Q: The target is a PEGA domain-containing protein from Alcaligenaceae.

Target sequence: MAVRVAVRPWGEVLINGRSRGVSPPLREISLAPGRYQVTVRNASAGDHSMTLTVAPDRPAVISHEFK

Starting antibody Fv, with heavy (HC) and light (LC) chains each numbered sequentially: VH: QVKLVQSGAEVKKPGASVKVSCKASGYNFANYLIAWVRQAPGQGLEWIGEILPAPGATNYAQKFQGRATMTADTSTSTVYMELSSLRSEDTAVYYCARTEDYYYPMDVWGQGTTVTVSS VL: DIQMTQSPSSLSASVGDRVTITCQASQDIDNELNWYQQKPGKAPKLLIYYADKLQSGVPSRFSGSGSGTDYTFTISSLQPEDIATYYCQQYDSSPYTFGGGTKVEIK

Co-folded model of the target and the binder:
């Protein structure tokens, strides 16, 4: 399943504690259906965590804006 | 005023490397992508890749993977693009451009750097 | 890679004419498409982003439309200062490829 990623201004994206890269330029992560712990990390703004559910018939997005 | 100023023209021989700089001012340099685009004489635009300066995260077109290297120096607000193993078909004007963080358009462009590769 | 097929490659029109340029993507790009103007010897200039949004400071005679794979750029009334080459660019999927360009000239 393709999961869209959009972090503003930018963030390192960790899925179940493992880094998948920095968004931007990272825009998409492939994940099997299931539940995931997602952390978005910015050097200046710190961490933001969320639970993500990926299902075959439900589009999923990882999105966050640091203030 | 947002501004990108590039280094001057370069003449290189086949097999050499070139390193083009792009100095940014007037915005939060560290937080916006800088893309590189080239244009061979009489030809269209070709996207090379991009870098996010703060973390140094890069994304290259596969065609340039292994030959292009982008780096950023946040203390000088400058991005560099190095292209190695130059060939005559690398002769082009090389542009840097800032990508806006919504919709990601290249909204501010440098003036371009002419790179000529000849024997 | 997403291929962007831009047409025509060149055109010649009179001042005041309506000019239309098209881009077709090899797959759906979800309106993630920009239009640029490039005058000889100059860097490209952003005109339209996200298919139909006009960049600040750009004259209203320029517009964009389309969806899916088919996109259109229009100059409603061609002016002498519009002599340039116009490029589309998709930014749905890296590499963010450009169309081949359309050279616009005045008769």
């Amino acid at each position: 399943m393709a999961v869209r990623v959009a972090v503003r201004p930018w963030g390192e994206v960790l899925i179940n504690g493992r880094s998948r890269g920095v968004s931007p330029p990272l825009r998409e992560i492939s994940l099997a259906p299931g539940r995931y712990q997602v952390t978005v990390r910015n050097a200046s703004a710190g961490d933001h965590s969320m639970t993500l559910t990926v299902a075959p018939d439900r589009p999923a997005v990882i999105s966050h804006e640091f203030k | 005023q947002v501004k990108l100023v590039q280094s001057g023209a370069e003449v290189k021989k086949p097999g050499a490397s070139v390193k083009v700089s792009c100095k940014a001012s007037g915005y939060n340099f560290a937080n916006y992508l800088i893309a590189w685009v080239r244009q061979a004489p009489g030809q269209g635009l070709e996207w090379i890749g991009e870098i996010l300066p703060a973390p140094g995260a890069t994304n290259y077109a596969q065609k340039f993977q292994g030959r292009a290297t982008m780096t950023a120096d946040t203390s000088t607000s400058t991005v560099y693009m190095e292209l190695s193993s130059l060939r005559s078909e690398d002769t082009a004007v090389y542009y840097c451009a800032r990508t806006e963080d919504y919709y990601y358009p290249m909204d501010v462009w440098g003036q371009g750097t002419t790179v000529t590769v000849s024997s | 890679d997403i291929q962007m097929t831009q047409s025509p490659s060149s055109l010649s029109a009179s001042v005041g004419d309506r000019v239309t340029i098209t881009c077709q993507a090899s797959q759906d790009i979800d309106n993630e498409l920009n239009w640029y103007q490039q005058k000889p010897g100059k860097a490209p200039k952003l005109l339209i982003y996200y298919a139909d949004k006009l960049q600040s400071g750009v004259p209203s005679r320029f517009s964009g439309s389309g969806s899916g794979t088919d996109y259109t750029f229009t100059i409603s009334s061609l002016q002498p200062e519009d002599i340039a080459t116009y490029y589309c660019q998709q930014y749905d999927s890296s590499p963010y490829t450009f169309g081949g360009g359309t050279k616009v000239e005045i008769k």

A: Every structure and binding effect described here is computed, and none is measured.

Q: What happens with HC Pro55Ala and LC Asp92His? The proline rests against target Trp10 and Val22, and the aspartate forms a salt bridge with target Arg4.

A: The pair is predicted to be advantageous and becomes the running best. HC Ala55 keeps both contacts, and HC Ala57 now reaches target Pro25. LC His92 gives up the salt bridge and only grazes target Arg27, which also loses its hydrogen bond to LC Tyr96. Removing the proline may let CDR-H2 settle better, but the contacts do not clearly explain the gain.

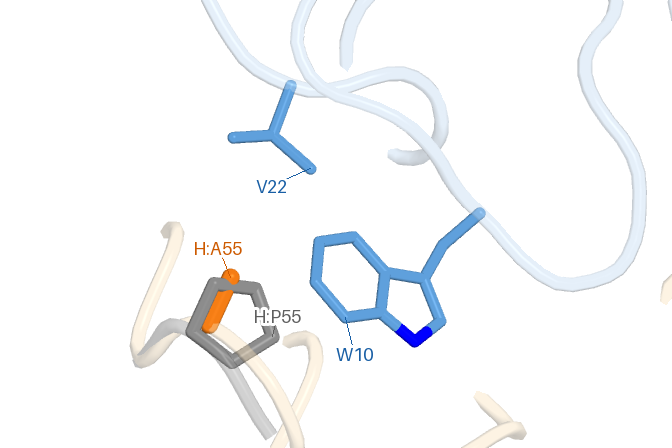
HC Pro55Ala beside target Trp10 and Val22, with old side chains gray, new ones orange and target residues blue. Dashes in these pictures mark polar contacts in a single prediction; a bond that most other predictions lack is treated as absent in the text.

Q: How about HC Asn31Tyr with HC Asp101Glu? The asparagine touches target Pro9 and hydrogen-bonds to Trp10, while the aspartate brushes target Arg8.

A: This mutant is expected to hurt binding badly. Both new side chains pack against those target residues, but the bond to Trp10 disappears and HC Tyr104 leaves target Pro24. Added bulk may be a poor trade for that hydrogen bond.

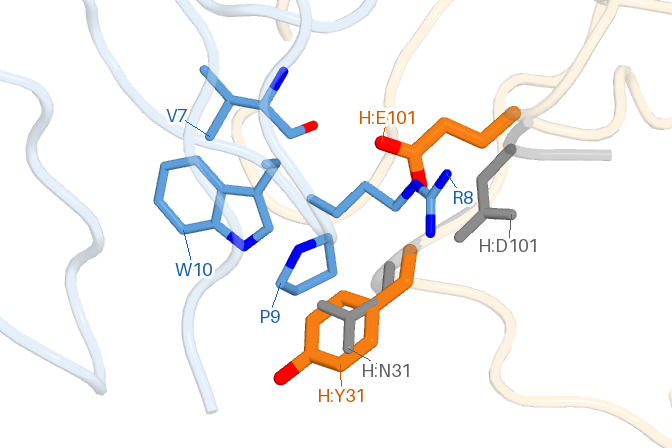
HC Asn31Tyr and Asp101Glu with target Val7, Arg8, Pro9 and Trp10.

Q: Take HC Leu33Phe, HC Ala54Ser and LC Tyr91Trp. The leucine lies against target Pro24 and Pro25, the alanine meets target Trp10, and the tyrosine's backbone hydrogen-bonds to target Arg27.

A: Together they are predicted to be severely damaging, and no reliable bound arrangement emerges. The larger rings could crowd the interface, though no single substitution can be blamed.

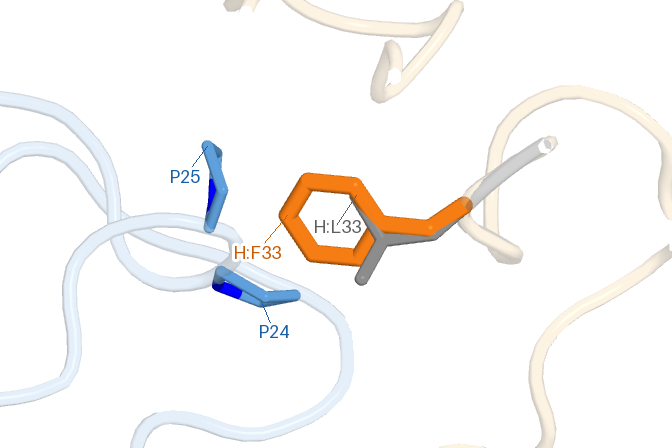
HC Leu33Phe, laid onto the earlier design's pose, with target Pro24 and Pro25.

Q: What of HC Ala57Pro and HC Tyr102Phe, where the old residues contact target Val22 and Pro25, and target Arg8, respectively?

A: Binding is predicted to be greatly impaired, and the antibody's placement becomes uncertain. Proline might distort CDR-H2, or the tyrosine's hydroxyl might matter; this pairing cannot separate the two.

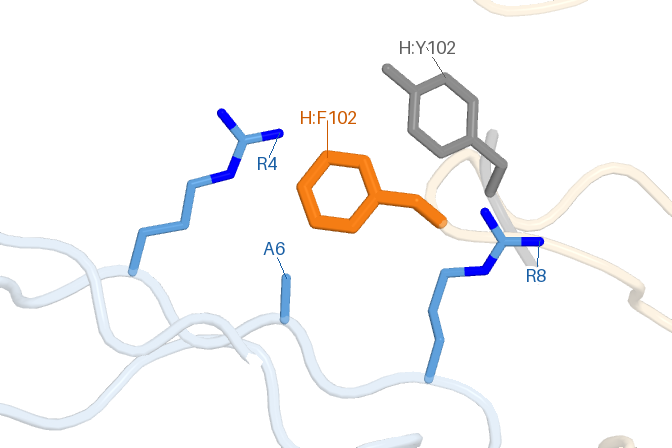
HC Tyr102Phe near target Arg4, Ala6 and Arg8.

Q: HC Thr58 only skims target Pro25, as LC Tyr96 does target Arg27. What do HC Thr58Ile and LC Tyr96Gln do?

A: They are expected to hurt considerably. Both contacts stay marginal, but HC Leu52 leaves target Pro24 and LC Glu32 loses its salt bridge to target Arg27. Residues at the fringe may be holding their neighbors in place.

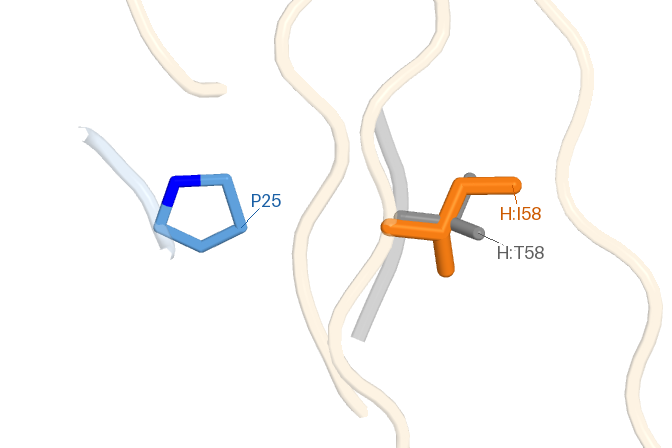
HC Thr58Ile beside target Pro25.

Q: And HC Leu33Ile with HC Leu52Trp? Both leucines touch target Pro24; the first also meets Pro25, and the second Trp10.

A: The prediction is a large impairment, with no dependable model of the complex. This nonpolar patch may be sensitive to shape, since isoleucine branches near the backbone and tryptophan needs far more room.

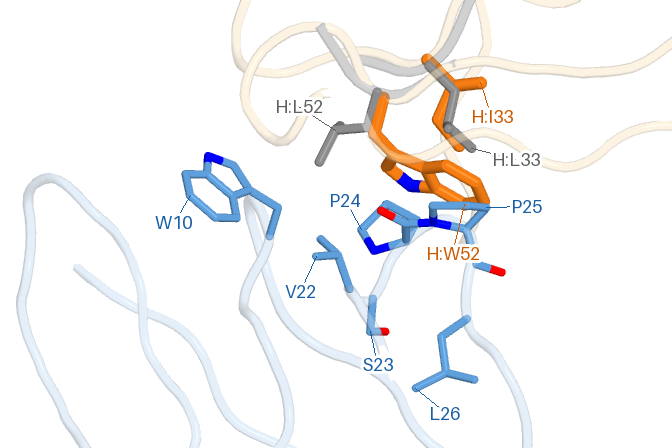
HC Leu52Trp and Leu33Ile, laid onto the earlier design's pose, with target Trp10 and Val22 through Leu26.

Q: Consider HC Leu33Tyr, HC Tyr102Arg and LC Tyr91Val. The old residues engage the target's Pro24 and Pro25, its Arg8, and its Arg27, in that order.

A: This combination is predicted to be highly damaging, and the binding pose is unresolved. An arginine facing target Arg8 could be repelled, and tyrosine may be too large against the prolines.

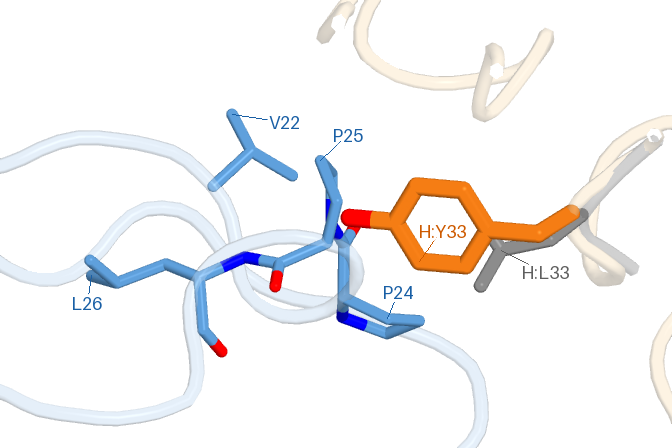
HC Leu33Tyr, laid onto the earlier design's pose, with target Val22, Pro24, Pro25 and Leu26.

Q: What about HC Asp101Gln and LC His92Gln, replacing light contacts with target Arg8 and Arg27?

A: They are predicted to be tolerated, with little net change, so the running best stays. HC Gln101 hydrogen-bonds through its backbone to target Arg8 and packs against Pro9, while LC Gln92 bonds to target Arg4. The cost of ordering two flexible side chains may offset these contacts.

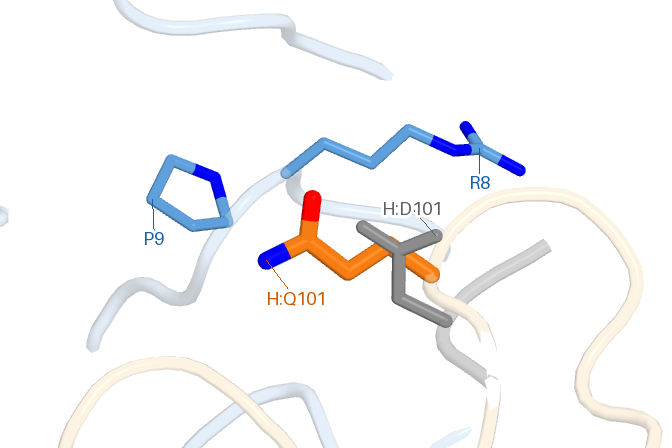
HC Asp101Gln with target Arg8 and Pro9.

Q: LC Tyr91 bonds to target Arg27 through its backbone, and LC Tyr96 just reaches the same residue. How do LC Tyr91Asp and Tyr96Gln fare?

A: They are expected to hurt binding substantially. Both contacts persist, but the salt bridge from LC Glu32 to target Arg27 breaks, as in the other mutant with LC Tyr96Gln. The aromatic rings may help position the arginine, a job that a nearby negative charge does not appear to replace.

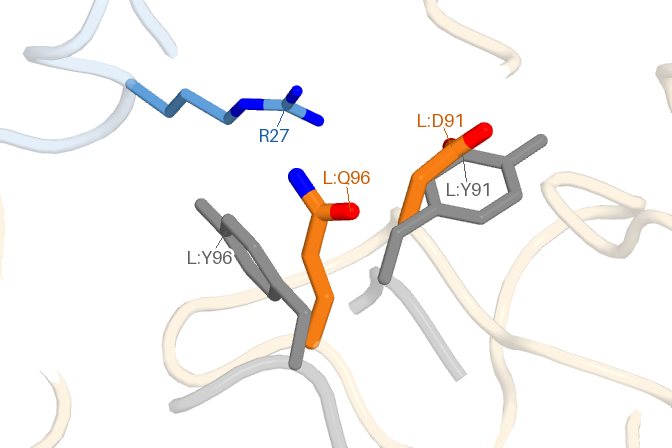
LC Tyr91Asp and Tyr96Gln around target Arg27.

Q: What follows from HC Leu33Glu and HC Leu52Gln, given that these leucines cover target Trp10, Pro24 and Pro25?

A: The mutant is predicted to impair binding. The new residues cover the same spots, but HC Asn31 loses its bond to target Trp10 and HC Tyr104 leaves target Pro24. Burying polar groups against these rings probably sheds water for little return.

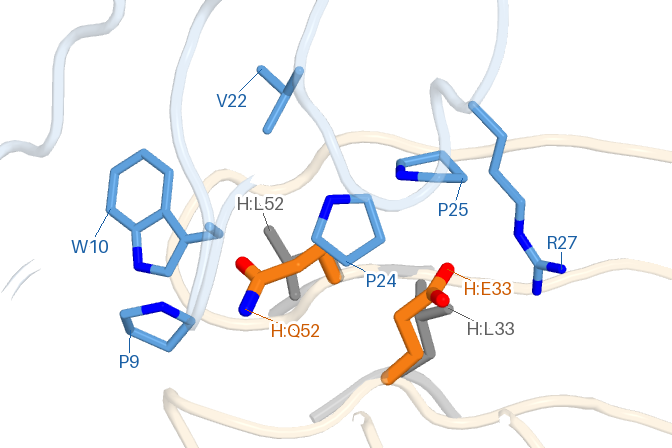
HC Leu52Gln and Leu33Glu with target Pro9, Trp10, Val22, Pro24, Pro25 and Arg27.

Q: And HC Leu33Val with LC Tyr91Phe, at the contacts with the target's Pro24, Pro25 and Arg27?

A: These are predicted to be damaging. LC Phe91 keeps the backbone bond, but HC Val33 reaches only target Pro24. The shorter side chain may leave a gap, although the missing tyrosine hydroxyl could also contribute.

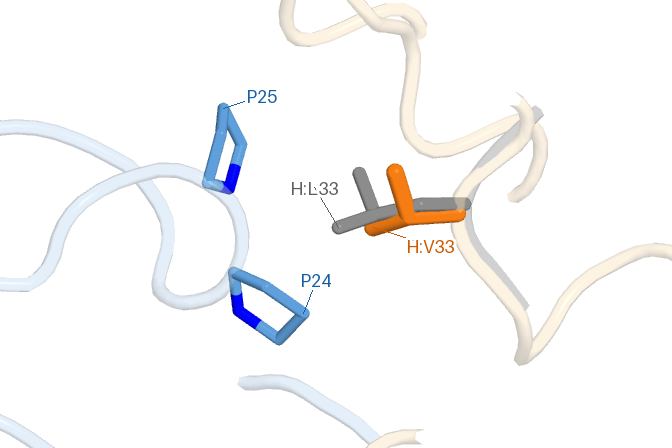
HC Leu33Val against target Pro24 and Pro25.

Q: In CDR-H3, HC Asp101 brushes target Arg8 and HC Tyr102 packs against it. What do HC Asp101Ser and Tyr102Trp do?

A: They are predicted to improve binding, and both join the running best. HC Ser101 hydrogen-bonds to the backbone of target Val7 and Pro9 and touches Pro24. HC Trp102 spreads over target Ala6, Val7, Arg8, His64 and Glu65. HC Glu100 gains a salt bridge to target Arg8, and LC His92 a backbone bond to target Arg4, though some packing on the target's Val22, Pro24 and Pro25 is lost. A small serine probably lets the loop sit close while the broad indole covers the target's strands.

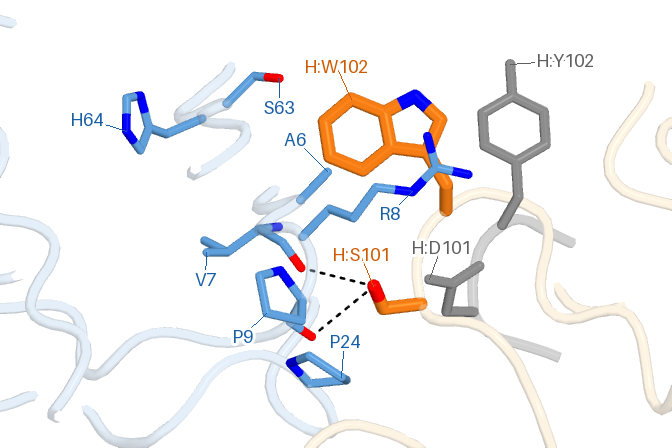
HC Tyr102Trp and Asp101Ser with target Ala6 through Pro9, Pro24, Ser63 and His64.

Q: How do HC Asn31Asp, Tyr104Phe and Pro105Ser compare? The asparagine touches target Pro9 and bonds to Trp10, the tyrosine lies against target Arg27, and the proline has no consistent contact.

A: The trio is expected to help, and all three are carried forward. HC Asp31 keeps the hydrogen bond and adds packing on target Trp10, HC Phe104 touches target Pro24 as well as Arg27, and HC Ser105 makes no lasting contact. HC Ser101 trades its bond to target Val7 for packing on Pro9. Closer nonpolar contact and extra negative charge near an arginine-rich face are both plausible reasons.

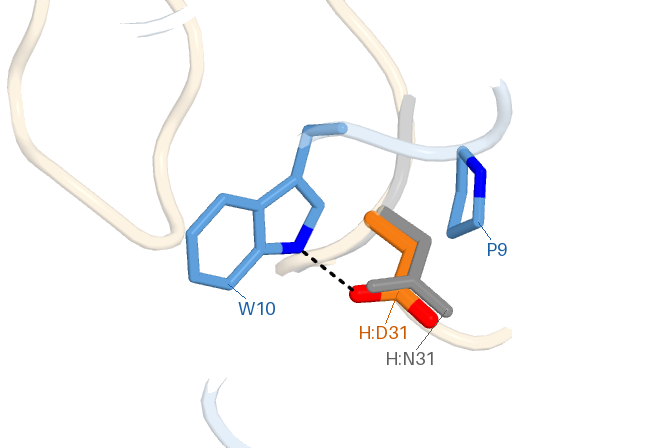
HC Asn31Asp with target Pro9 and Trp10.

Q: What about HC Ala54Leu and HC Glu100Thr? The alanine sits against target Trp10, and the glutamate pairs with target Arg8.

A: A large loss of binding is predicted, with no trustworthy pose. Threonine cannot form the salt bridge, and leucine may not fit beside the tryptophan.

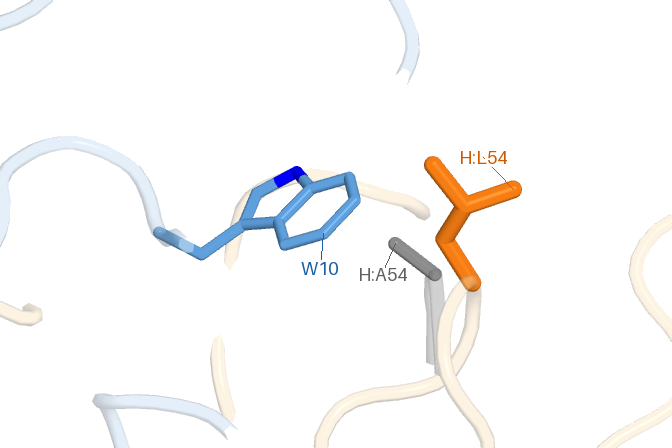
HC Ala54Leu next to target Trp10.

Q: Take HC Ala30Ile, where the alanine grazes target Trp10, with HC Glu100Gln at that same salt bridge.

A: This is predicted to be very damaging. HC Ile30 adds no real contact, and HC Gln100 no longer holds the target. HC Ser101 loses packing on target Pro9, and HC Trp102 on target Val7 and His64. Since glutamine keeps the size but drops the charge, the salt bridge likely anchors CDR-H3.

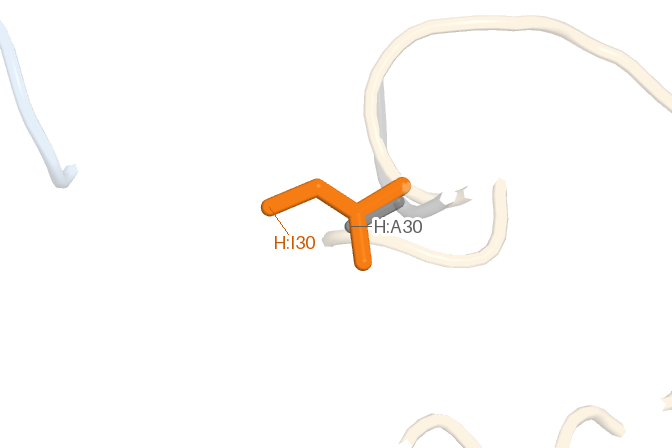
HC Ala30Ile, with no target residue close enough to be drawn.

Q: And HC Leu52Val with HC Ser101Arg? The leucine contacts target Trp10; the serine bonds to the backbone of target Pro9 and nestles against Pro9 and Pro24.

A: These are expected to hurt severely, and the complex cannot be placed with confidence. Arginine may be too long and too positive beside target Arg8, while valine may fall short of Trp10.

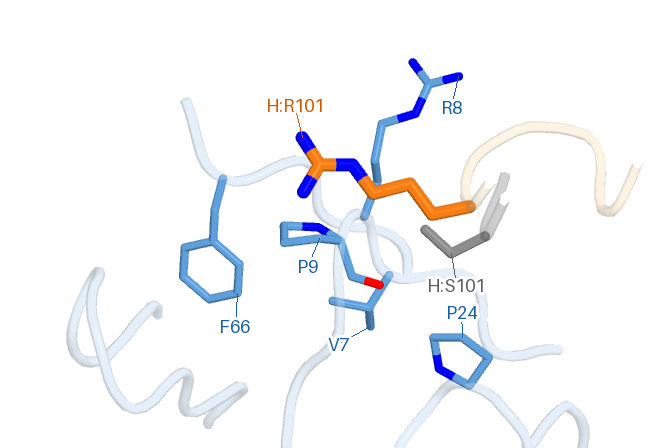
HC Ser101Arg, laid onto the earlier design's pose, with target Val7, Arg8, Pro9, Pro24 and Phe66.

Q: What comes of HC Leu52Asn and HC Ala57Met, whose old side chains touch target Trp10 and Pro25, respectively?

A: The pair is predicted to impair binding greatly. HC Asn52 bonds to the backbone of target Pro24, and HC Met57 covers target Val22 and Pro25. However, both HC Asn52 and HC Asp31 lose their hold on target Trp10, and the bond from LC Tyr96 to target Arg27 is absent. The new contacts apparently cannot make up for releasing the tryptophan.

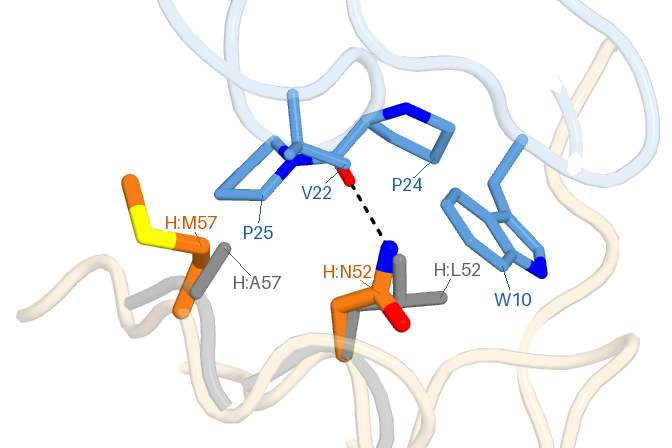
HC Leu52Asn and Ala57Met with target Trp10, Val22, Pro24 and Pro25.

Q: How about HC Leu52Thr, HC Ser101Thr and LC Tyr91Val? The old residues meet the target's Trp10, its Pro9 and Pro24, and its Arg27, in that order.

A: They are predicted to be strongly damaging. HC Thr52 still touches target Trp10 and bonds to the Pro24 backbone, and LC Val91 keeps its backbone bond. HC Thr101 swaps the serine's contacts for a backbone bond to target Arg8, while HC Glu100 loses its salt bridge and HC Asp31 lets go of target Trp10. Even one extra methyl may shift CDR-H3, though it is not tested alone.

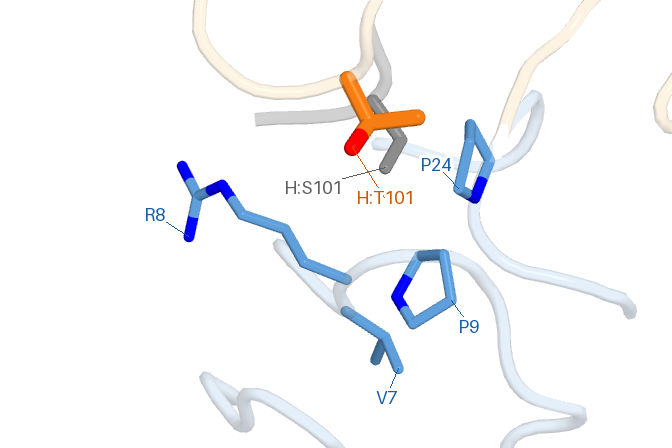
HC Ser101Thr with target Val7, Arg8, Pro9 and Pro24.

Q: Which design is best overall?

A: It carries HC Asn31Asp, Pro55Ala, Asp101Ser, Tyr102Trp, Tyr104Phe and Pro105Ser, plus LC Asp92His. It is predicted to bind far better than the start, with a confidently modelled interface.

Its sequence: VH: QVKLVQSGAEVKKPGASVKVSCKASGYNFADYLIAWVRQAPGQGLEWIGEILPAAGATNYAQKFQGRATMTADTSTSTVYMELSSLRSEDTAVYYCARTESWYFSMDVWGQGTTVTVSS VL: DIQMTQSPSSLSASVGDRVTITCQASQDIDNELNWYQQKPGKAPKLLIYYADKLQSGVPSRFSGSGSGTDYTFTISSLQPEDIATYYCQQYHSSPYTFGGGTKVEIK

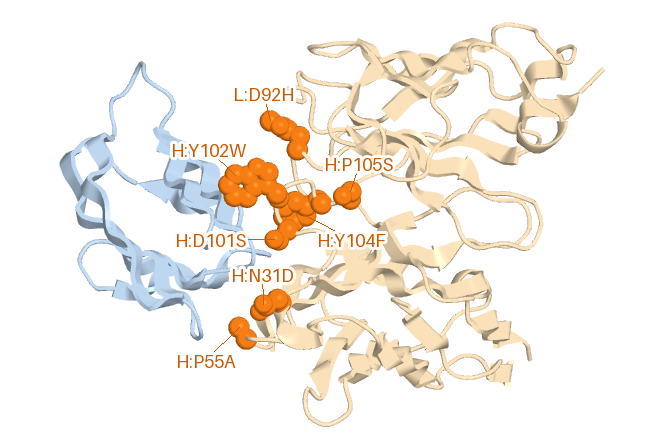
The final complex, with the target pale blue, the binder pale orange and side chains that differ from the start as orange spheres.

Q: What does this target want from a binder?

A: The predictions favor compact nonpolar packing on the target's Trp10, Val22, Pro24 and Pro25, supplied by HC Leu33 and Leu52 and the alanines at HC 54, 55 and 57, with HC Asp31 hydrogen-bonding to target Trp10. In CDR-H3 they favor an acid at HC 100 for target Arg8, a small serine at HC 101 against the target backbone, a broad tryptophan at HC 102 over the strands, and phenylalanine at HC 104 against target Pro24 and Arg27. LC Glu32 pairs with target Arg4 and Arg27, with tyrosines favored at LC 91 and 96.

They disfavor reshaping either leucine or making it polar, removing the charge at HC 100, putting arginine at HC 101 or 102, and replacing those LC tyrosines. Because every mutant combines substitutions, each of these preferences is an inference.